Editing an antibody Fv against a Paenibacillus intramembrane protease

The target is a CPBP family intramembrane metalloprotease from Paenibacillus. Its site spans helices and their connecting loops, with a hydrophobic patch beside a polar region rich in lysine and asparagine.

Target sequence: MSISSHFLDPPSVHKTQTPIMIVYAVLFSPIFEELICRKLILNQLNKHTNNNISITISALVFSVLHFDLTGFLGYVFLGIVWGYYYKKSNSIFVPILSHFLFNYFIILTQSVKG

Starting antibody Fv: VH: EVQLVQSGAEVKKPGASVKVSCKASGYLFGFYDIYWVRQAPGQGLEWIGEIFPLFGVPNFNEKFKSRATLTVDTSTSTAYLELSSLRSEDTAVYYCAREGLETYWGQGTLVTVSS VL: DIQMTQSPSSLSASVGDRVTITCKASQNIDDFLAWFQQKPGKAPKGLIRSADTLESGVPSRFSGSGSGTDFTLTISSLQPEDFATYYCQQFYNQPLTFGQGTKVEIK

A model of the two together, with the target as the first chain:
Amino acid sequence: MSISSHFLDPPSVHKTQTPIMIVYAVLFSPIFEELICRKLILNQLNKHTNNNISITISALVFSVLHFDLTGFLGYVFLGIVWGYYYKKSNSIFVPILSHFLFNYFIILTQSVKG
Amino acid sequence: EVQLVQSGAEVKKPGASVKVSCKASGYLFGFYDIYWVRQAPGQGLEWIGEIFPLFGVPNFNEKFKSRATLTVDTSTSTAYLELSSLRSEDTAVYYCAREGLETYWGQGTLVTVSS
Amino acid sequence: DIQMTQSPSSLSASVGDRVTITCKASQNIDDFLAWFQQKPGKAPKGLIRSADTLESGVPSRFSGSGSGTDFTLTISSLQPEDFATYYCQQFYNQPLTFGQGTKVEIK
């Protein structure tokens, strides 16, 4: 996803923080990322393999789609956590809200430091 | 208040098809899976499949995959189960359900398949 | 497919009794198990999700426990409205599968 490196990443690390980019990173990016990685990918994998393998592969795809080798393991961890709670709750809103709050707190900590 | 309202009972002959509707209200229809489950008289529950309305992509129990079709109409917030090549053993109450943190079920639709 | 086996298939109990129903999975399903209640002529109703988490509006006399392959539904003090059939259901892998049911009857 060629635009993904600029719109899927939180804007905190790689670009000037305009109000529109902050809204995208905190609100819309979690919605799209969770729908793709959980509803589309994890669910389709779960048709063919066990839950733990499905969560893990979905988390790897989540990490790869961020195009950031230095953050790879961090994204894998977040993808596993959000995939696990997606499955446990059977609700896409649980990982969306969690992802939203995570991105919100990241932006806040950068504002306080900055 | 979340509600799932299903279409009325149907009587069909073997070899025919049936299409059961499930109209949803009270929540964001696109963002919750709709499951279909059936229960033959005096029997337990059997999962037929599910559909995520936003994508319109179904998943099926392999037992039903060749005969079942799951669709949605997002403009009317309605899910549909169509089951073809009906047999007498398909006689059952068919339920739609929405899962999530809370589970909601339709009232059930009796489909009777008899000669 | 993951097979879910409930026991007992039926039981008789009096109001106030503690009732225990077990559910066994044919393989590890972690805690991805739900419990449903069904009264005659009615749709099932969700009781417990993730083995031990009560759905909203479910009385606190219901509780669930277990993980892996062995799970338990407990009703601490049976009430008249609790006479029903109870089903467990795994959501670890597709296809989703249910136990055969446990009918709880008045003694």

Residues are numbered sequentially along each chain, and antibody residues are labelled heavy or light. At the start, the heavy chain covers the target's hydrophobic Leu35, Ile92 and Phe93 and forms a salt bridge with Lys39. The light chain meets the target around Asn46, Asn51, Lys87 and Lys88.

All structures and binding effects here are computed estimates, and none has been tested by experiment. Each mutant is made from, and compared with, the best design so far, called the reference.

1. With heavy F31W in CDR-H1 and heavy E99M in CDR-H3, predicted affinity rises, and this mutant becomes the reference. The tryptophan keeps the phenylalanine's contacts with target Leu35 and Phe93, though not Ile92 in this model. The methionine gives up the glutamate's hydrogen bond to target Asn90 and only grazes it. A broader ring may suit the hydrophobic patch, or removing a charge may make burial easier, but the two effects cannot be separated.

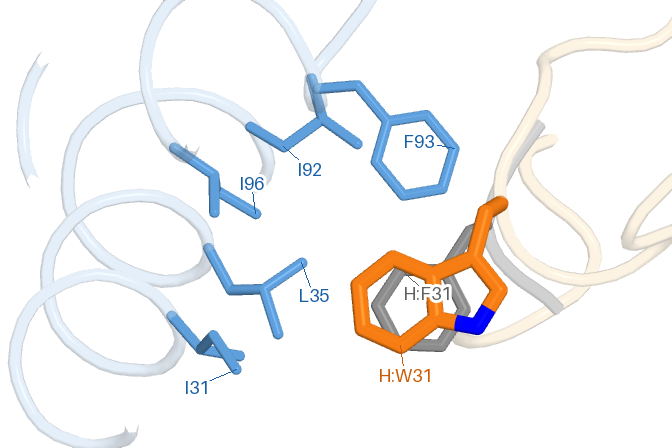
Heavy F31W, with the old side chain gray, the new one orange, and target residues including Leu35, Ile92 and Phe93 blue. Each close-up shows one of several predicted models, with close polar atoms joined by dashes; the text counts only contacts that most of the models share.

2. Light F91Y and Q94E, both in CDR-L3, score below the reference. The tyrosine retains the backbone hydrogen bond to target Lys87 and adds a bond to the backbone of Lys88, while the glutamate only brushes target Lys47, forming no salt bridge. Nearby, light Tyr92 loses a hydrogen bond to target Asn52, but light Asn93 gains one to Asn46. These mixed changes do not clearly explain the decline.

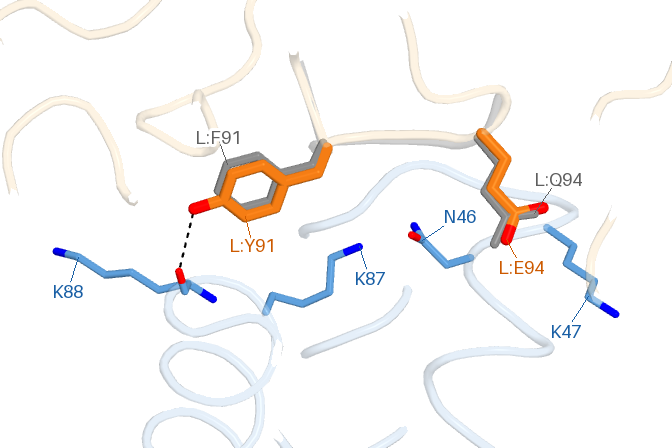
Light F91Y and Q94E with target Asn46, Lys47, Lys87 and Lys88.

3. Pairing light S50T in CDR-L2 with light F91M makes the modelled interaction weaker. The threonine rests against target Lys88 without the serine's hydrogen bond to its backbone. The methionine loses both the packing on Lys88 and the backbone bond to target Lys87. A flexible chain may hold this loop less well than an aromatic ring, though either edit could be responsible.

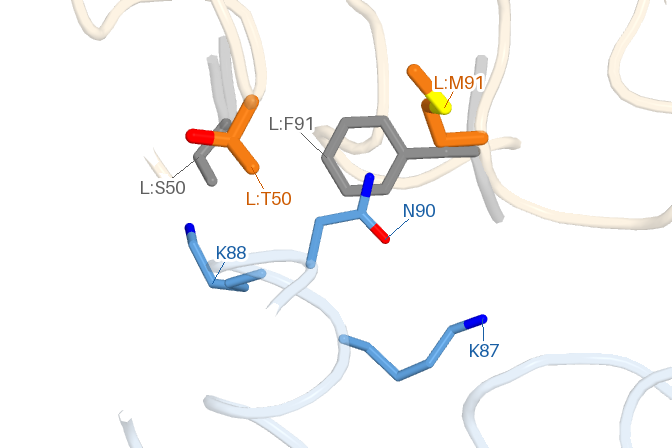
Light F91M and S50T beside target Lys87, Lys88 and Asn90.

4. On its own, light S50T ranks lower than the reference. Packing again replaces the hydrogen bond to the backbone of target Lys88, and light Asp31 again loses a bond to target Tyr84, as it does in mutant 3. Threonine still has a hydroxyl, but its extra methyl group may keep it from settling where serine does.

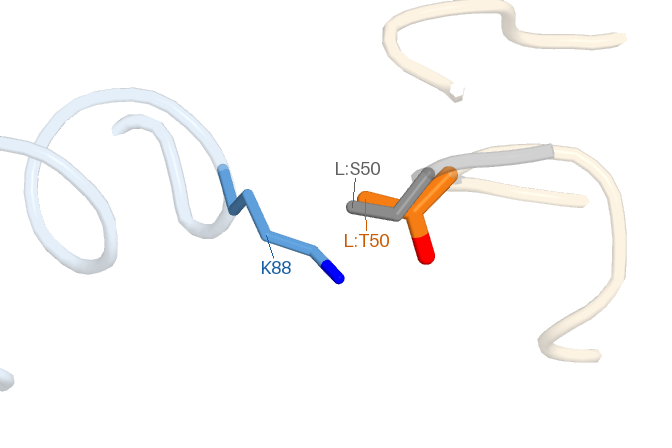
Light S50T next to target Lys88.

5. Heavy D33E in CDR-H1 comes with light F32I in CDR-L1, and predicted affinity falls sharply. In the reference, the aspartate forms a salt bridge with target Lys39, and the phenylalanine lies against target Tyr84, Lys87 and Lys88. The mutant cannot be placed reliably on the target, so its contacts are unknown. The longer acid may fit poorly, or isoleucine may be an inadequate substitute for a flat ring.

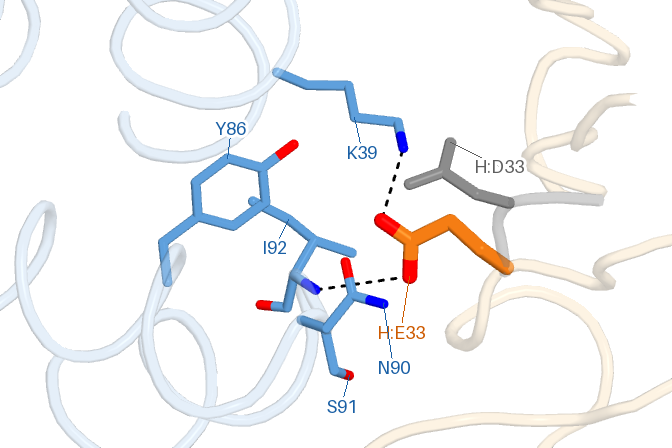
Heavy D33E among target Lys39, Tyr86, Asn90 and Ile92.

6. Heavy Y32N and D33S, neighbours in CDR-H1, score about level with the reference, which stays in place. The asparagine loses most of the tyrosine's contact with target Phe93, and the serine replaces the salt bridge to target Lys39 with a hydrogen bond. New contacts from heavy Tyr35 and Met99 to target Asn90 may compensate. In this combination, at least, a short neutral partner for Lys39 seems sufficient.

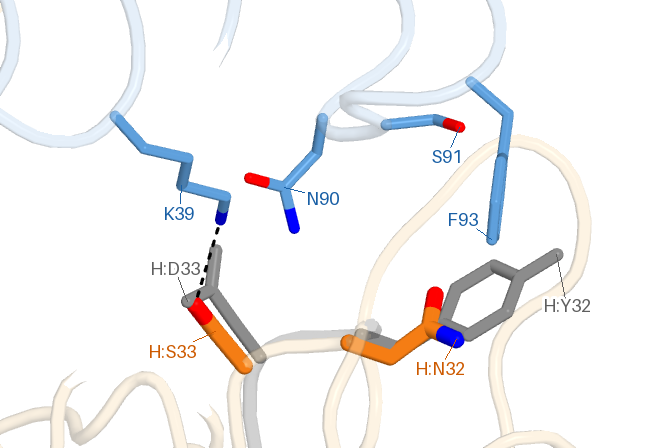
Heavy D33S and Y32N with target Lys39, Asn90, Ser91 and Phe93.

7. The mutant carrying heavy F55Y in CDR-H2 and heavy G100L in CDR-H3 ranks far lower. Beforehand, the phenylalanine covers target Leu35, Lys39 and Leu40, while the glycine skims target Ser89, Asn90 and Ser91. Afterwards there is no dependable model of the complex. Burying a hydroxyl against leucines could be costly, as could adding bulk where the loop has no side chain.

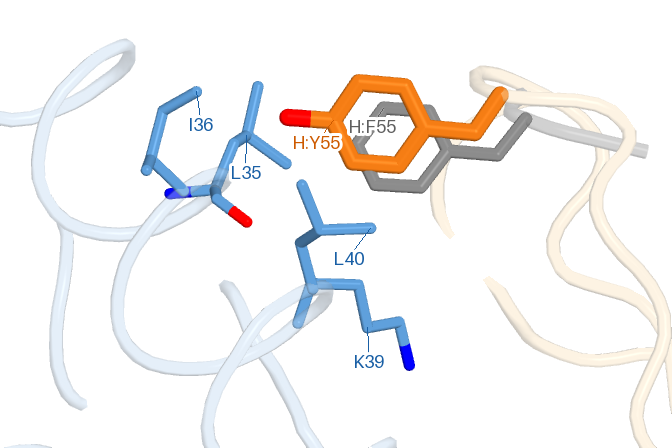
Heavy F55Y near target Leu35, Ile36, Lys39 and Leu40.

8. When heavy G100F and L101W put two aromatic rings into CDR-H3, the modelled interface deteriorates. The phenylalanine gains packing on target Ser91, but the tryptophan finds no stable contact to replace the leucine's hold on target Ser89 and Val94. Heavy Phe55 also comes away from target Lys39 and Leu40, suggesting that the added bulk disturbs the fit beyond this loop.

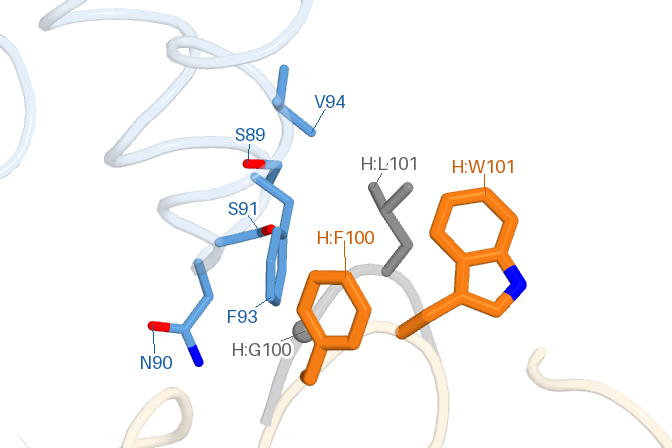
Heavy G100F and L101W alongside target Ser89, Ser91 and Val94.

9. Predicted affinity falls with heavy F52Q in CDR-H2 and light D30E in CDR-L1. The glutamine trades the ring's packing on target Leu35 and Lys39 for packing and a hydrogen bond at target Asn43. The glutamate bonds to target Asn52 just as the aspartate does. Lost hydrophobic cover is the more visible explanation, although neither edit is tested alone.

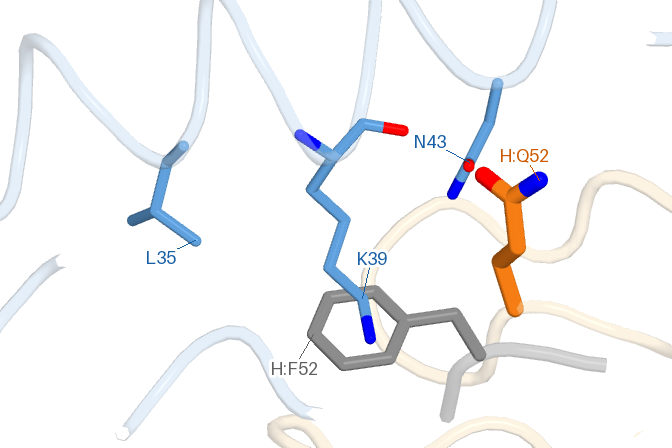
Heavy F52Q with target Leu35, Lys39 and Asn43.

10. Light Y92D and N93Q change adjacent CDR-L3 residues, and the modelled interface improves, giving a new reference. The aspartate drops the tyrosine's bonds to target Lys87 and Asn52, keeps the backbone bond to Asn46, and engages the backbone of Asn51 through both its side chain and its own backbone. The glutamine gives up the asparagine's hydrogen bonds and lies against target Thr49 and Asn50. Light Phe91 also moves its backbone bond from target Lys87 to Asn51, so the pair may work by seating the loop more snugly there.

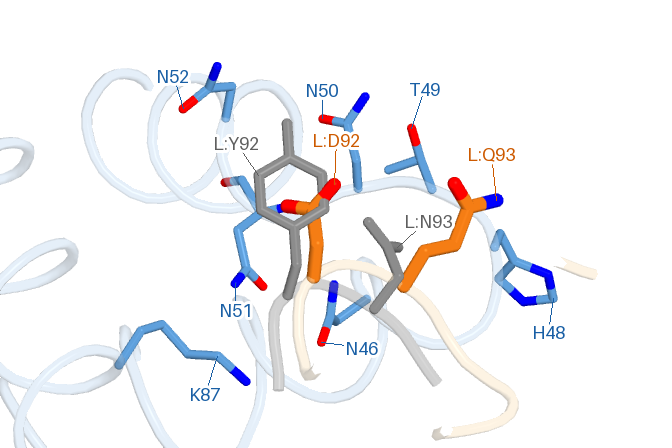
Light Y92D and N93Q beside target Asn46, Thr49, Asn50, Asn51 and Lys87.

11. Heavy N59W, a single edit in CDR-H2, scores below the reference. The asparagine sits against target Lys47, whereas the tryptophan contacts Lys39 and the antibody shifts on the target. Heavy Glu50 gains a salt bridge to Lys39, but heavy Trp31, Tyr35 and Phe52 lose contacts with target Leu35, Asn90 and Lys39, respectively. The large ring appears to fit only at its neighbours' expense.

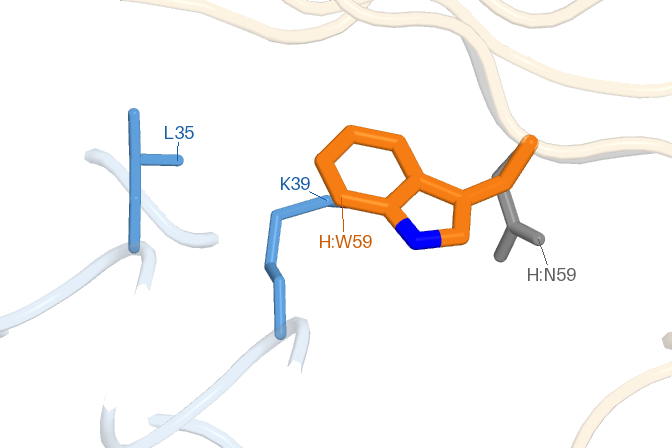
Heavy N59W near target Leu35 and Lys39, with the old binder overlaid on the new pose.

12. The modelled interaction gets weaker with heavy W31Y in CDR-H1 and light T53S in CDR-L2. In the current reference the tryptophan spans target Leu35, Ile92 and Phe93, while the smaller, more polar tyrosine keeps only Phe93. The serine loses the threonine's glancing contact with target Lys88. Reduced coverage of the hydrophobic patch is a plausible cause, though the serine may contribute.

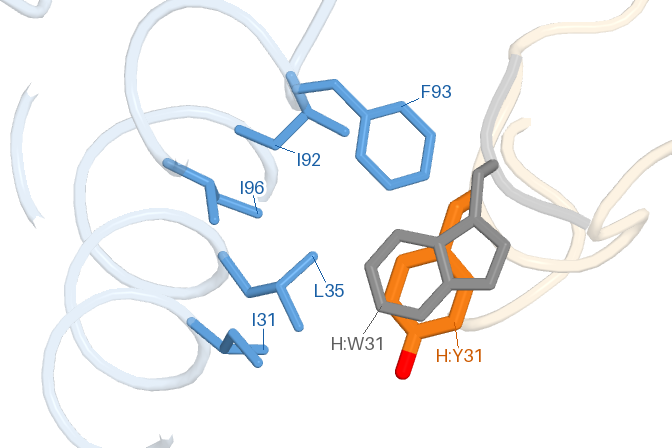
Heavy W31Y among target Leu35, Ile92 and Phe93.

13. Together, heavy D33E and light F32Q score far below the reference. The original residues supply the salt bridge to target Lys39 and packing on target Asn51 and Tyr84, and the mutant's placement is too uncertain to show what replaces them. Like mutant 5, it both lengthens the acid and removes the ring, so the cause remains unresolved.

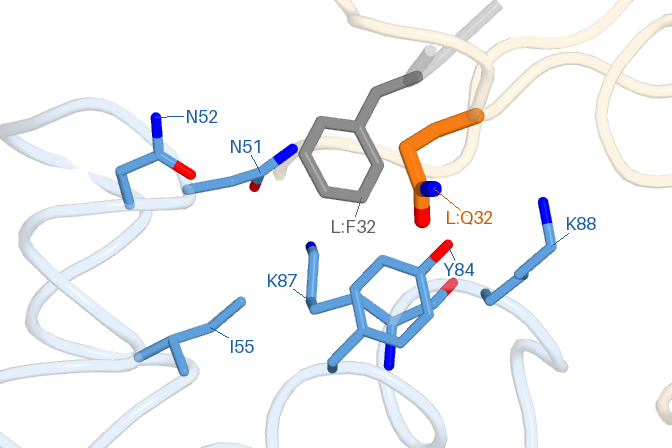
Light F32Q with target Asn51, Tyr84, Lys87 and Lys88.

14. Combining light R49N, a framework edit, with light F91H in CDR-L3 gives a mutant that ranks lower. The arginine donates hydrogen bonds to the backbone of target Lys87 and Lys88, but the asparagine makes no lasting contact, probably because it is too short. The histidine preserves the backbone bond to target Asn51. That points toward the lost arginine without ruling out a cost from the more polar ring.

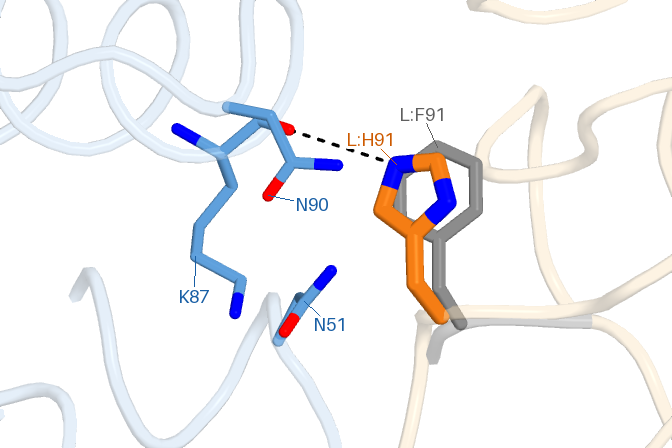
Light F91H near target Asn51, Lys87 and Asn90.

15. Light D30T, alone in CDR-L1, ranks higher and is carried forward as the reference. Both side chains form a hydrogen bond to target Asn52, so threonine may provide the same bond without the cost of stripping water from a charge. Elsewhere, heavy Tyr32 gains packing on target Ser91, and light Thr53 on target Lys88, which may also help.

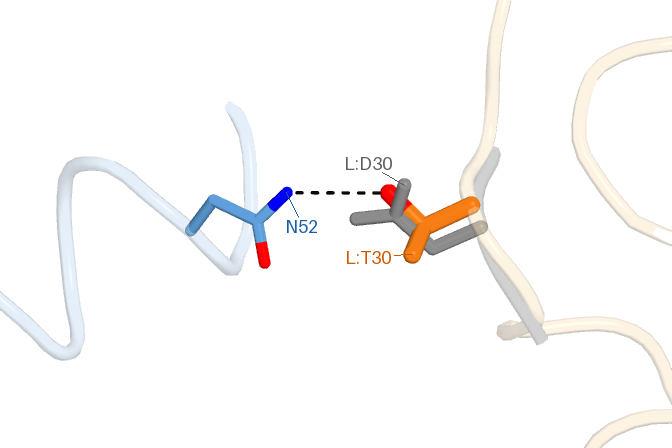
Light D30T next to target Asn52.

16. Light T53D in CDR-L2 and light Q93K in CDR-L3 leave predicted affinity essentially unchanged and are not kept. The aspartate forms a salt bridge with target Lys88 in place of the threonine's hydrogen bond and packing. The lysine keeps contact with target Thr49 and adds Asn50, while packing on target Ser91 and Lys47 is lost elsewhere. The gains and losses seem to cancel.

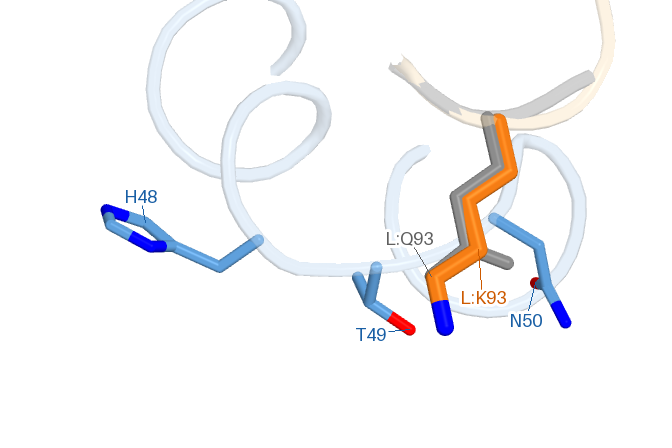
Light Q93K alongside target His48, Thr49 and Asn50.

17. With heavy L54F in CDR-H2, the mutant ranks about the same, and the reference stands. The leucine sits against target Leu35, which the phenylalanine only skims despite its size. Heavy Asn59 picks up a hydrogen bond to target Lys47, perhaps offsetting the looser packing.

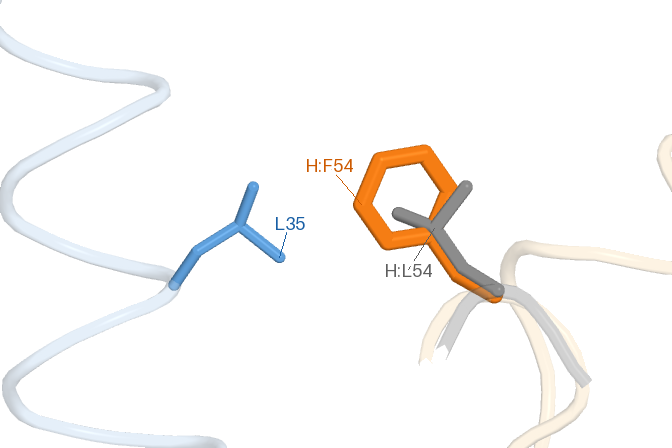
Heavy L54F beside target Leu35.

18. Heavy G100E in CDR-H3 joins light R49I in the framework, and the modelled interface deteriorates. The glutamate adds packing on target Ser91, but isoleucine's hydrocarbon side chain cannot replace the arginine's bonds to the backbone of target Lys87 and Lys88. Heavy Leu28 and Trp31 also lose contact with target Phe93 and Ile92, respectively. Either edit, or both, could account for the decline.

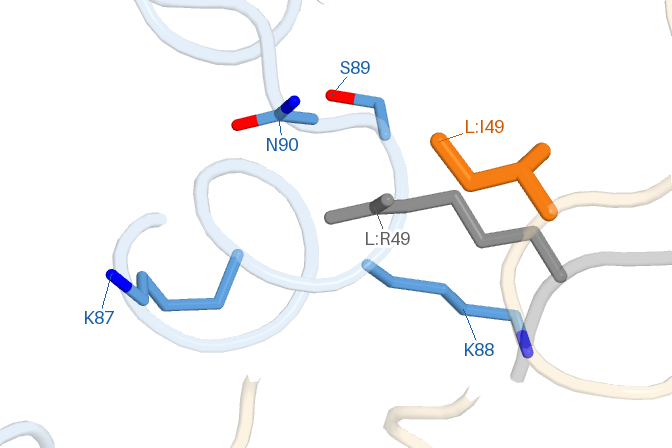
Light R49I with target Lys87, Lys88, Ser89 and Asn90.

The best design overall is mutant 15, carrying heavy F31W and E99M with light D30T, Y92D and N93Q. It ranks far higher than the starting antibody, and its interface is predicted with confidence.

Final sequence: VH: EVQLVQSGAEVKKPGASVKVSCKASGYLFGWYDIYWVRQAPGQGLEWIGEIFPLFGVPNFNEKFKSRATLTVDTSTSTAYLELSSLRSEDTAVYYCARMGLETYWGQGTLVTVSS VL: DIQMTQSPSSLSASVGDRVTITCKASQNITDFLAWFQQKPGKAPKGLIRSADTLESGVPSRFSGSGSGTDFTLTISSLQPEDFATYYCQQFDQQPLTFGQGTKVEIK

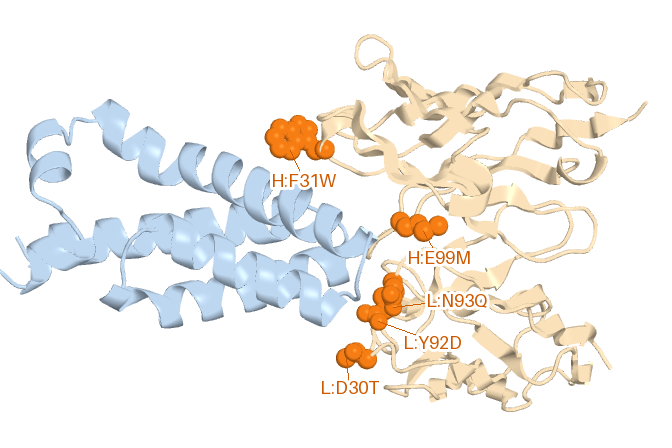
The final complex, with the target pale blue, the binder pale orange, and side chains that differ from the start shown as orange spheres.

On the target's hydrophobic patch of Leu35, Ile92 and Phe93, the predictions favor broad nonpolar cover from heavy Trp31, Phe52 and Phe55, supported by heavy Leu28 and either leucine or phenylalanine at heavy 54. Target Lys39 appears to want a short polar partner at heavy 33: aspartate, or serine in the one combination tried.

On the polar side, the predictions favor hydrogen bonds to the target's backbone. Light Arg49 reaches target Lys87 and Lys88, while light Phe91 and Asp92 bond to target Asn51, with light Gln93 packed alongside. Single edits support threonine over aspartate at light 30 and serine over threonine at light 50.

The models argue against tryptophan at heavy 59. Less certainly, because the evidence comes from paired edits, they discourage enlarging heavy Gly100, lengthening heavy Asp33, and replacing light Phe32, Arg49 or Phe91. An added salt bridge or a bigger side chain is no assurance of higher predicted affinity when neighbouring contacts give way.